# Changes to a minibinder against a DUF3833 protein

The starting design was a 69-residue, three-helix minibinder modelled against the strands and loops of a DUF3833 domain-containing protein from a Rhodospirillaceae bacterium.

Target sequence: MTIEKCTNVPQMFVIEDFFNGKTKAWGMFEDRFGNVRKQFSVDIDGRWDGKVLRLEENFTYIDGELENRIWTIKKEDGNKYKGYADDIIGTALGECGGNTLTWQYDMKIKINDRSINVHFNDRMYLQPEGVLLSKARVSKLGVEIGVVTLTFIKNKPNSAPENYIPSSRQAAFELRPEPIR

Starting design: MLSEEETKELAKELESFLRKHADRLGADSDDIAFDAQIMFFQHIDDNDDFDEEEIFEAFIEELEERREQ

Modelled complex:
């Protein structure tokens, strides 16, 4: 028996296609008790040259702190990727399959003025309409520290009419992220 | 030097210990446990060899600093 074929065929996730150009994300970090410790947005500028994807990530935390990270990501054979950034220890390893990307990497992070090396096991799930959902488990020596959850939206300003002006409170919220205290 | 399994066991014991003392110091138990986890992992990163007493001493010092605030 076959499931009826329809327009809901999952999109194949190709990270260089998604991240080439501008992307915006919103996320939070929860500790292992479920308490939200960080909330932030990320403005992402990606450039694909046919072999290397460069992502510039500009973080804005809810408390006003700013952070920058630049990824250099090389596409390997078999939909595999290797990545580097200044706070990545060694090499980040990624693989796409279907609508999913898995990333695994060790990163030096700063929490409460303390720097520690942690492991990220990040999974990203491409959705319709240019939305990407991501959940990263953060651990050290197999011990859970917390979870980072992110939602990405691919910015496509040219898809709106030239004189489009958002007039609803809902549309205004979608164009200006709500500050969170 | 502790094995990975012994390290996990020590982390659990330290958290239980610190939660007990956090209540006595009037501090939020989850906040203390989270801070203790981060302090513990920082000590691991900063030291090739570490001593259980040194880790506990560092946590006791942190609790005393919070109490004096």
């Amino acid at each position: 028996m076959t499931i009826e074929k329809c327009t809901n065929v999952p999109q194949m996730f190709v990270i260089e296609d998604f991240f080439n150009g501008k992307t915006k994300a919103w996320g939070m970090f929860e500790d292992r008790f479920g308490n939200v410790r960080k909330q932030f947005s990320v403005d992402i500028d990606g450039r694909w040259d046919g072999k290397v994807l460069r992502l510039e990530e500009n973080f804005t935390y809810i408390d006003g702190e700013l952070e920058n990270r630049i990824w250099t990501i090389k596409k390997e054979d078999g939909n595999k990727y290797k990545g580097y950034a200044d706070d990545i220890i060694g090499t980040a390893l990624g693989e796409c399959g279907g609508n999913t990307l898995t990333w695994q990497y060790d990163m030096k992070i700063k929490i409460n003025d303390r720097s520690i090396n942690v492991h990220f096991n990040d999974r990203m799930y491409l959705q319709p309409e240019g939305v990407l959902l991501s959940k990263a488990r953060v651990s050290k020596l197999g011990v859970e520290i917390g979870v980072v959850t992110l939602t990405f939206i691919k910015n496509k300003p040219n898809s709106a009419p030239e004189n489009y002006i958002p007039s609803s409170r809902q549309a205004a919220f979608e164009l200006r992220p709500e500050p969170i205290r | 030097m502790l094995s990975e399994e012994e390290t996990k066991e020590l982390a659990k014991e330290l958290e239980s210990f610190l939660r007990k003392h956090a209540d006595r110091l009037g501090a939020d138990s989850d906040d203390i446990a989270f801070d203790a986890q981060i302090m513990f992992f920082q000590h691991i990163d900063d030291n090739d060899d570490f001593d259980e007493e040194e880790i506990f001493e560092a946590f006791i010092e942190e609790l005393e600093e919070r109490r004096e605030q």

Helix 2 lay across the site, with binder Phe34, Ile38 and Phe41 covering a hydrophobic stretch that included target Phe29, Ile111, Ile116 and Ile145. Around it, acidic residues from all three helices paired with target Arg32, Arg37, Arg114 and Lys140.

All structures and binding outcomes here were predicted, and none was measured. Each candidate was made from and compared with the baseline, meaning the best design so far.

## D30E/F34M

D30E/F34M was computed to bind more weakly and was dropped. Binder Glu30 preserved the aspartate's contacts with target Phe33 and Asn35. Binder Met34 still reached target Phe29 and Asp31, but lost the ring's contacts with Arg37 and Ile111. I suspect the flexible methionine covered this surface poorly, although the two changes were not separated.

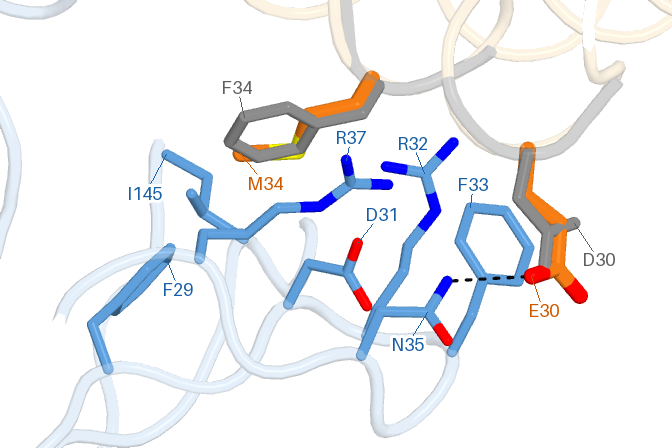
D30E/F34M, with old side chains in gray, new ones in orange, and target residues including Phe29, Phe33 and Arg37 in blue. Here and below, any dashes link polar atoms that lie close in one sampled model; some don't hold up in repeat predictions, and the text doesn't count them.

## F41A/R67A

With F41A/R67A, predicted target engagement was comparable to the baseline, which stayed in place. Binder Ala41 still touched target Ile116 and Lys140 but no longer reached Val143 or Ile145. Binder position 67 had no stable contact either way. The ring may have been dispensable, unless R67A offset its loss.

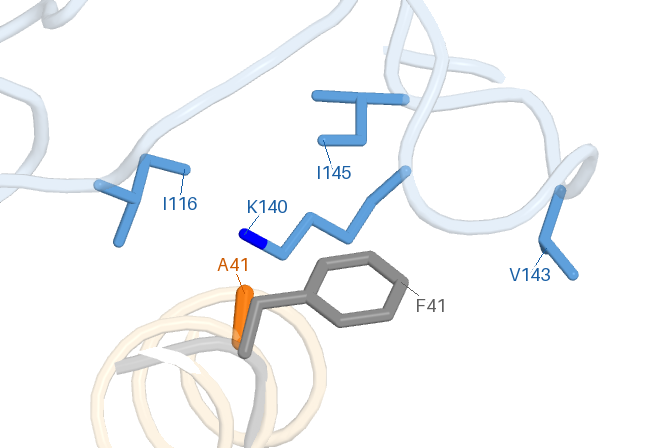
F41A beside target Ile116, Lys140, Val143 and Ile145.

## D30K/Q37L

The way I see it, D30K/Q37L was a large predicted loss for binding, and it was discarded. No reliable pose emerged. Binder Asp30 had hydrogen-bonded to target Asn35, and binder Gln37 to target Arg32 and the Glu144 backbone. Either a positive charge near target arginines or the missing amide could have been responsible.

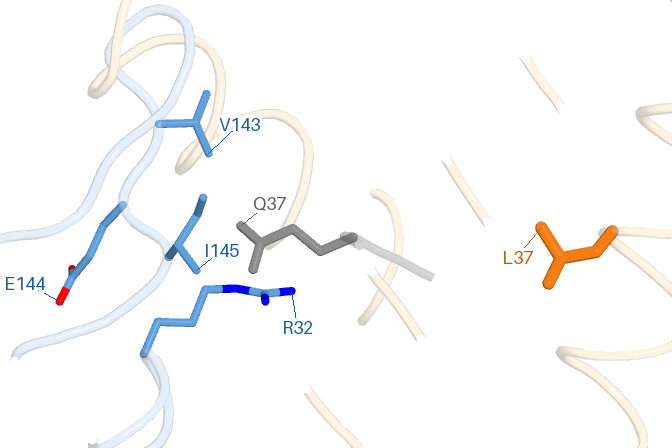
Q37L laid onto the earlier pose, near target Arg32, Glu144 and Ile145.

## I44A

Computed binding was weaker for I44A, so the isoleucine stayed. Binder Ile44 had rested against target Leu141, a loop residue that alanine no longer held. Binder Phe41 picked up a contact with that leucine, apparently too little to replace the lost hydrophobic cover.

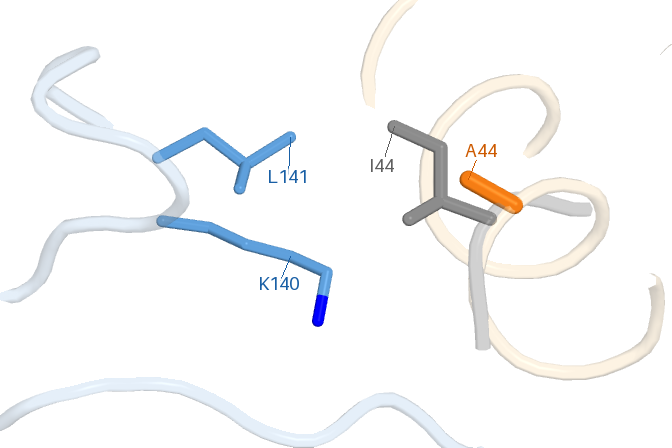
I44A beside target Lys140 and Leu141.

## D35I

D35I sharply reduced predicted engagement and was rejected. Binder Asp35 had hydrogen-bonded to target Asn112, which an isoleucine side chain cannot do. This loop probably needed a polar partner, but the candidate could not be placed with enough confidence to inspect new contacts.

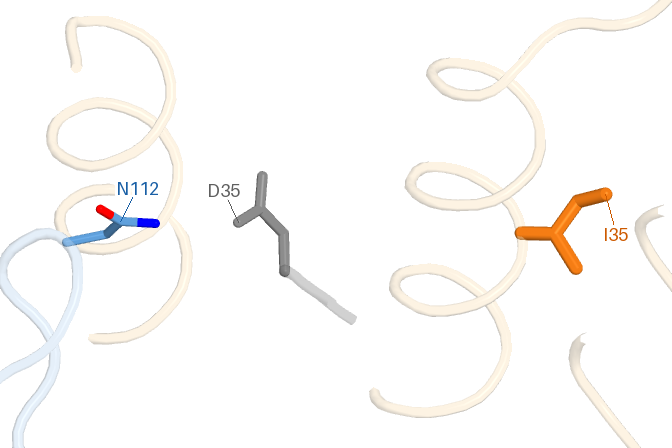
D35I laid onto the earlier pose, next to target Asn112.

## E4D

As I read it, E4D was a non-event for predicted binding and was not kept. Binder Glu4 had leaned on target Leu141, while the shorter aspartate only grazed it. That suggests this contact contributed little.

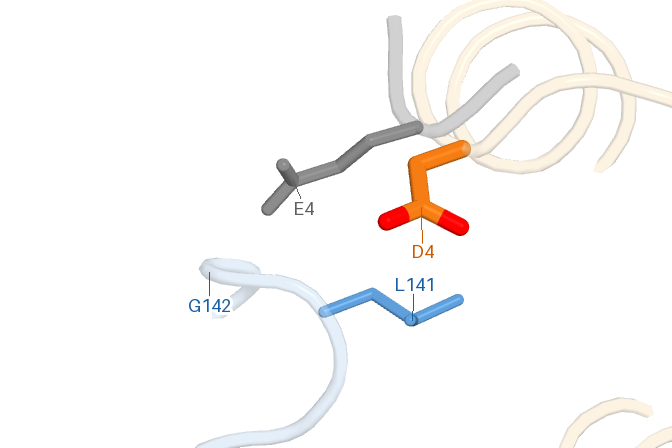
E4D near target Leu141 and Gly142.

## E15K

E15K gave weaker computed binding and was dropped. Binder Glu15 had formed a salt bridge with target Arg32, whereas lysine found no lasting partner. Binder Glu4, Lys8 and Arg19 also lost their respective contacts with target Leu141, Val143 and Phe33, so the charge reversal may have loosened helix 1 more broadly.

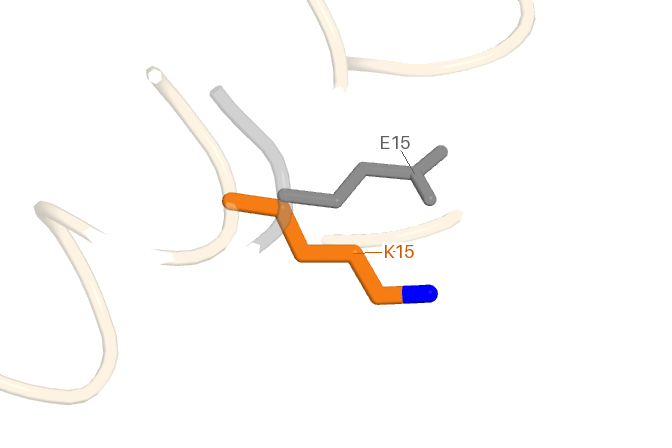
E15K with the old binder laid onto the new pose and no target residue close enough to draw.

## Q37L

With Q37L alone, predicted engagement fell far below the baseline, and glutamine stayed. There was no trustworthy pose. Leucine is similar in size but cannot reproduce the hydrogen bonds to target Arg32 and the Glu144 backbone, the likely cause. This change was enough to account for the earlier D30K/Q37L result, leaving the effect of D30K unknown.

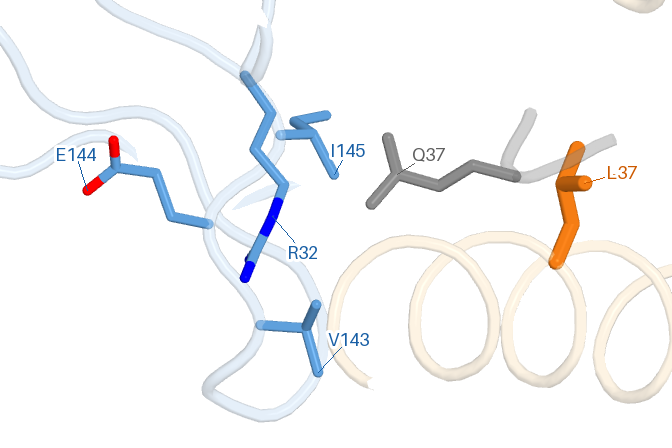
Q37L among target Arg32, Val143, Glu144 and Ile145.

## E15Y/F41Y

To my eye, E15Y/F41Y was a major predicted loss, and it was discarded. Its placement on the target was uncertain. E15Y removed the charge paired with target Arg32, while F41Y added a hydroxyl to a ring that had sat against target Ile116, Val143 and Ile145. Either or both could have hurt.

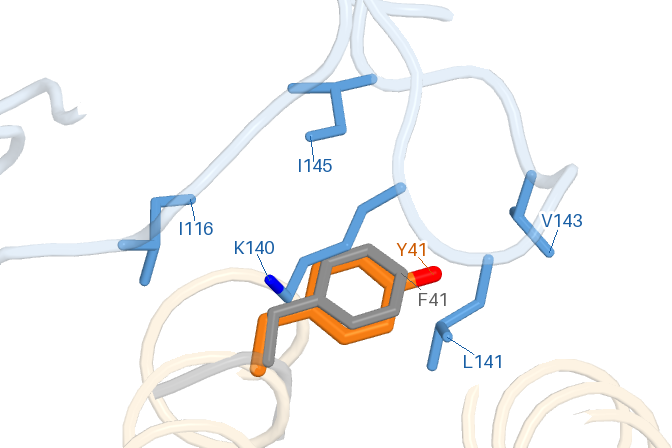
F41Y near target Ile116, Lys140, Val143 and Ile145.

## A33L

Computed binding was essentially unaltered by A33L, so alanine stayed. Binder Leu33 touched target Phe33 as alanine had, while binder Arg19 lost its contact with that ring. The extra bulk may simply have traded one contact for another.

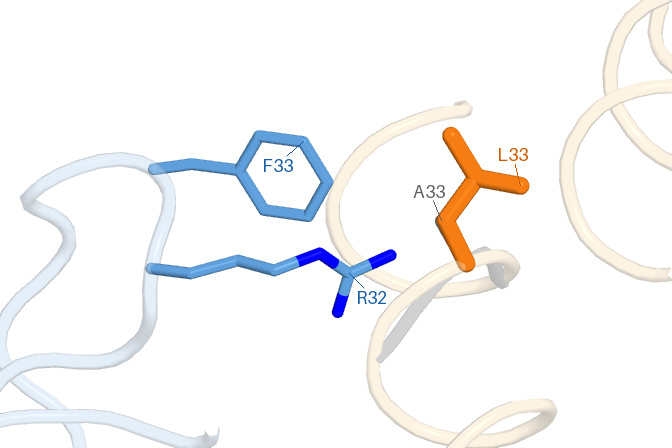
A33L beside target Arg32 and Phe33.

## I38L

I38L left predicted engagement comparable to the baseline and was not adopted. Binder Ile38 had contacted target Ile111, Arg114 and Ile116; leucine kept Ile111 and exchanged the others for Asn112. The surface seemed to accept either aliphatic shape.

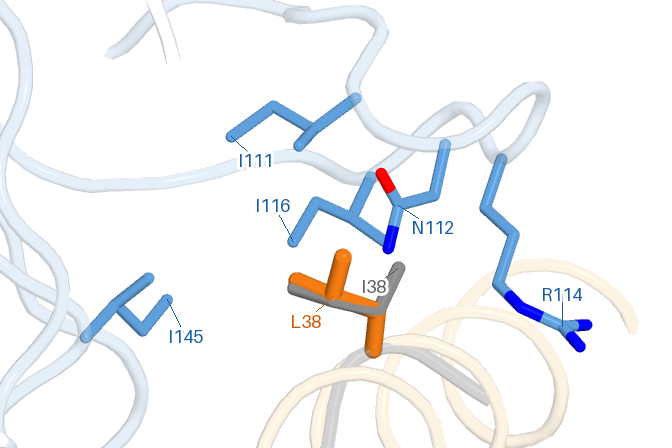
I38L among target Ile111, Asn112, Arg114 and Ile116.

## E15N

I read E15N as a predicted loss for binding, and glutamate stayed. Binder Asn15 still hydrogen-bonded to target Arg32, but the salt bridge was gone. Together with E15K, this suggests that a shorter, neutral contact could not replace the negative charge.

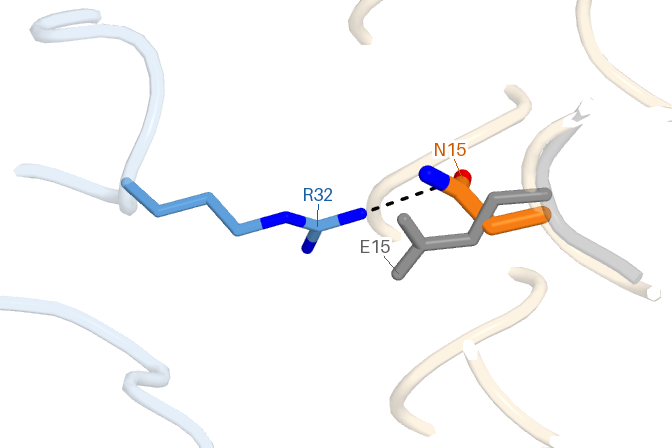
E15N next to target Arg32.

## F34S

F34S was computed to weaken binding and was rejected. Serine hydrogen-bonded to target Asp31 but gave up the ring's packing against target Phe29, Asp31, Arg37 and Ile111. Binder Asp30 also lost its hydrogen bond to target Asn35. As with methionine, reduced surface coverage seems the likeliest explanation.

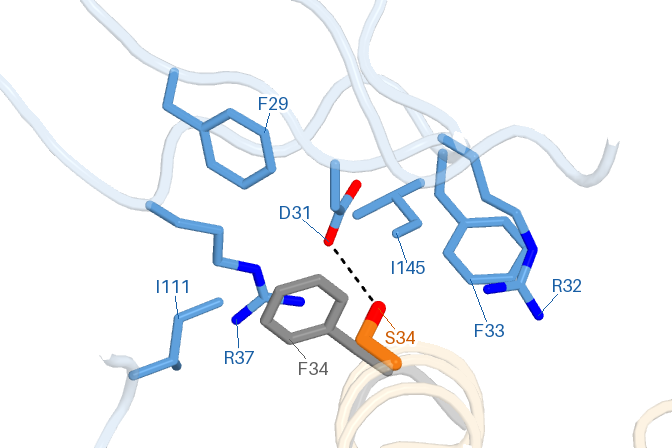
F34S amid target Phe29, Asp31, Arg37 and Ile111.

## E15A/D31Y

E15A/D31Y reduced predicted engagement relative to the baseline and was dropped. Binder Ala15 lost target Arg32, and binder Tyr31 lay against target Asn35 and Arg37 in place of the salt bridge to Arg37. Binder Phe34 gained contacts, while Glu4, Lys8 and Asp30 lost some. The missing charge pairs probably mattered, but the share due to D31Y was not isolated.

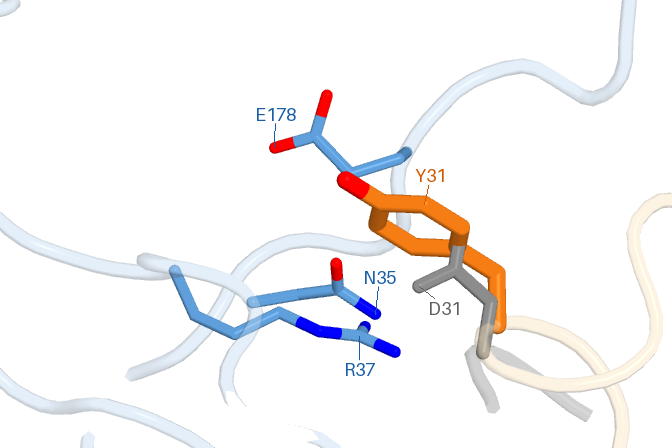
D31Y near target Asn35, Arg37 and Glu178, with the old binder laid onto the new pose.

## Q37F/D45M

The way I see it, Q37F/D45M was a large loss for predicted binding, and neither change was kept. No dependable pose was found. Besides the Gln37 amide, the binder gave up Asp45, which had paired with target Lys140 and hydrogen-bonded to the Asn117 backbone. Given Q37L, losing the amide might have sufficed, so the cost of D45M remained unknown.

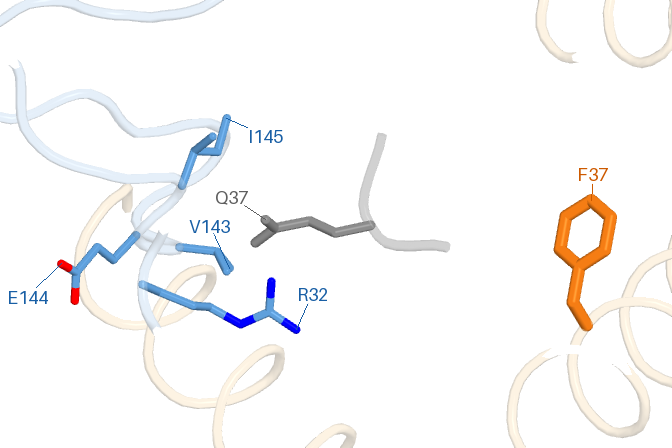
Q37F laid onto the earlier pose, near target Arg32, Glu144 and Ile145.

## E62I

E62I was computed to bind more tightly and became the baseline. Binder Glu62, on helix 3, had formed a salt bridge with target Arg114. Isoleucine made no persistent target contact, but binder Glu65 took over the bridge, and binder Glu4 left target Leu141. The handover may explain why the change was tolerated, though the contacts do not explain the gain.

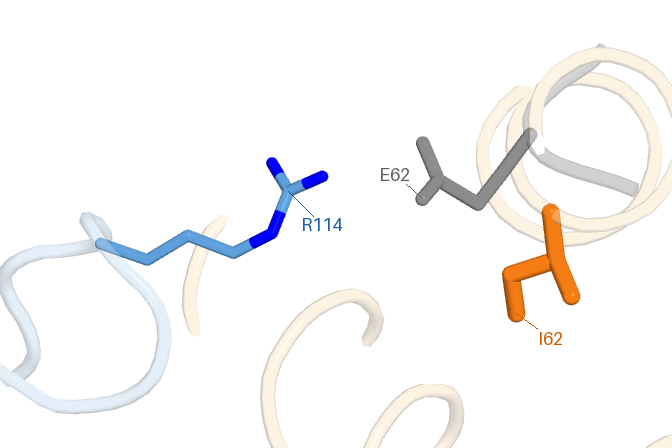
E62I near target Arg114.

## T7A/R67A

T7A/R67A improved predicted engagement over the E62I baseline, and both changes were carried forward. Neither binder position held a stable target contact before or after, though binder Glu4 regained target Leu141. Alanine favors helices and might have steadied helix 1 or 3, but that is conjecture, and neither change can take sole credit.

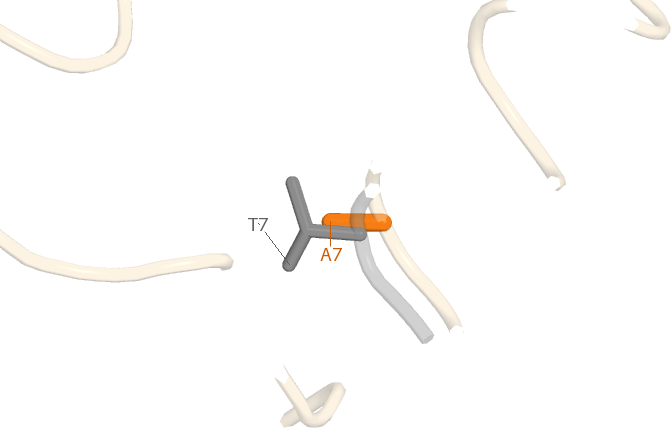
T7A, with no target residue close enough to draw.

## E4Q/M39L

To me, E4Q/M39L was a non-event for predicted binding, and the baseline stood. Binder Gln4 still touched target Leu141, and binder Leu39 lay against target Arg114 as methionine had. Neither contact appeared to need the original side chain.

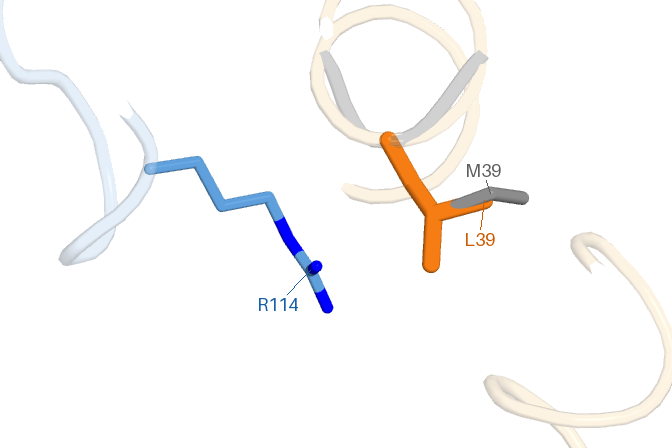
M39L beside target Arg114.

## The resulting design

The best design was T7A/E62I/R67A, predicted to bind far better than the start, with a confidently modelled interface.

Final sequence: MLSEEEAKELAKELESFLRKHADRLGADSDDIAFDAQIMFFQHIDDNDDFDEEEIFEAFIEILEERAEQ

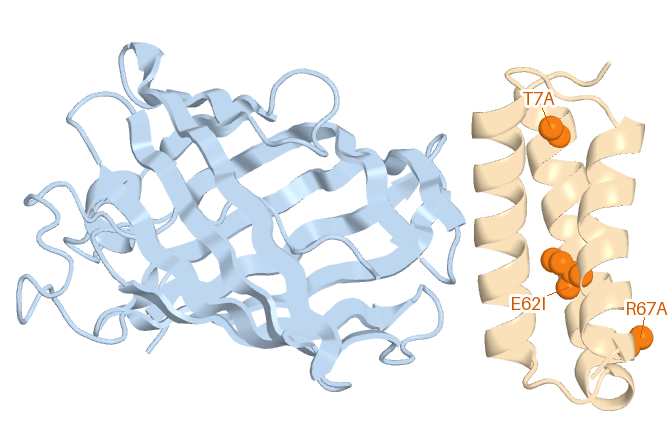
The final complex, with the target in pale blue, the binder in pale orange and the T7A/E62I/R67A side chains as orange spheres.

## What this target wants from a binder

The predictions favored keeping helix 2's mix of polar and hydrophobic side chains. The strongest evidence was for binder Gln37, whose amide bonded to target Arg32 and the Glu144 backbone, and binder Asp35, which met target Asn112 initially and Arg114 in the final model. A hydrophobic replacement at either was very costly.

They also favored an aromatic ring at binder position 34, an acid at position 15 facing target Arg32, and isoleucine over alanine at binder position 44, although that residue's contact was absent from the final model. Shrinking those hydrophobic residues, or neutralizing or reversing that acid, is best avoided. Binder Asp31 and Asp45 kept their salt bridges to target Arg37 and Lys140, but neither was changed alone.

Binder positions 4, 33, 38 and 39 tolerated the replacements tried, while position 41 remained ambiguous. The predicted gains came from uncharged, nonpolar replacements that made no lasting target contact, with helix 2 intact and target Arg114 still paired with an acid.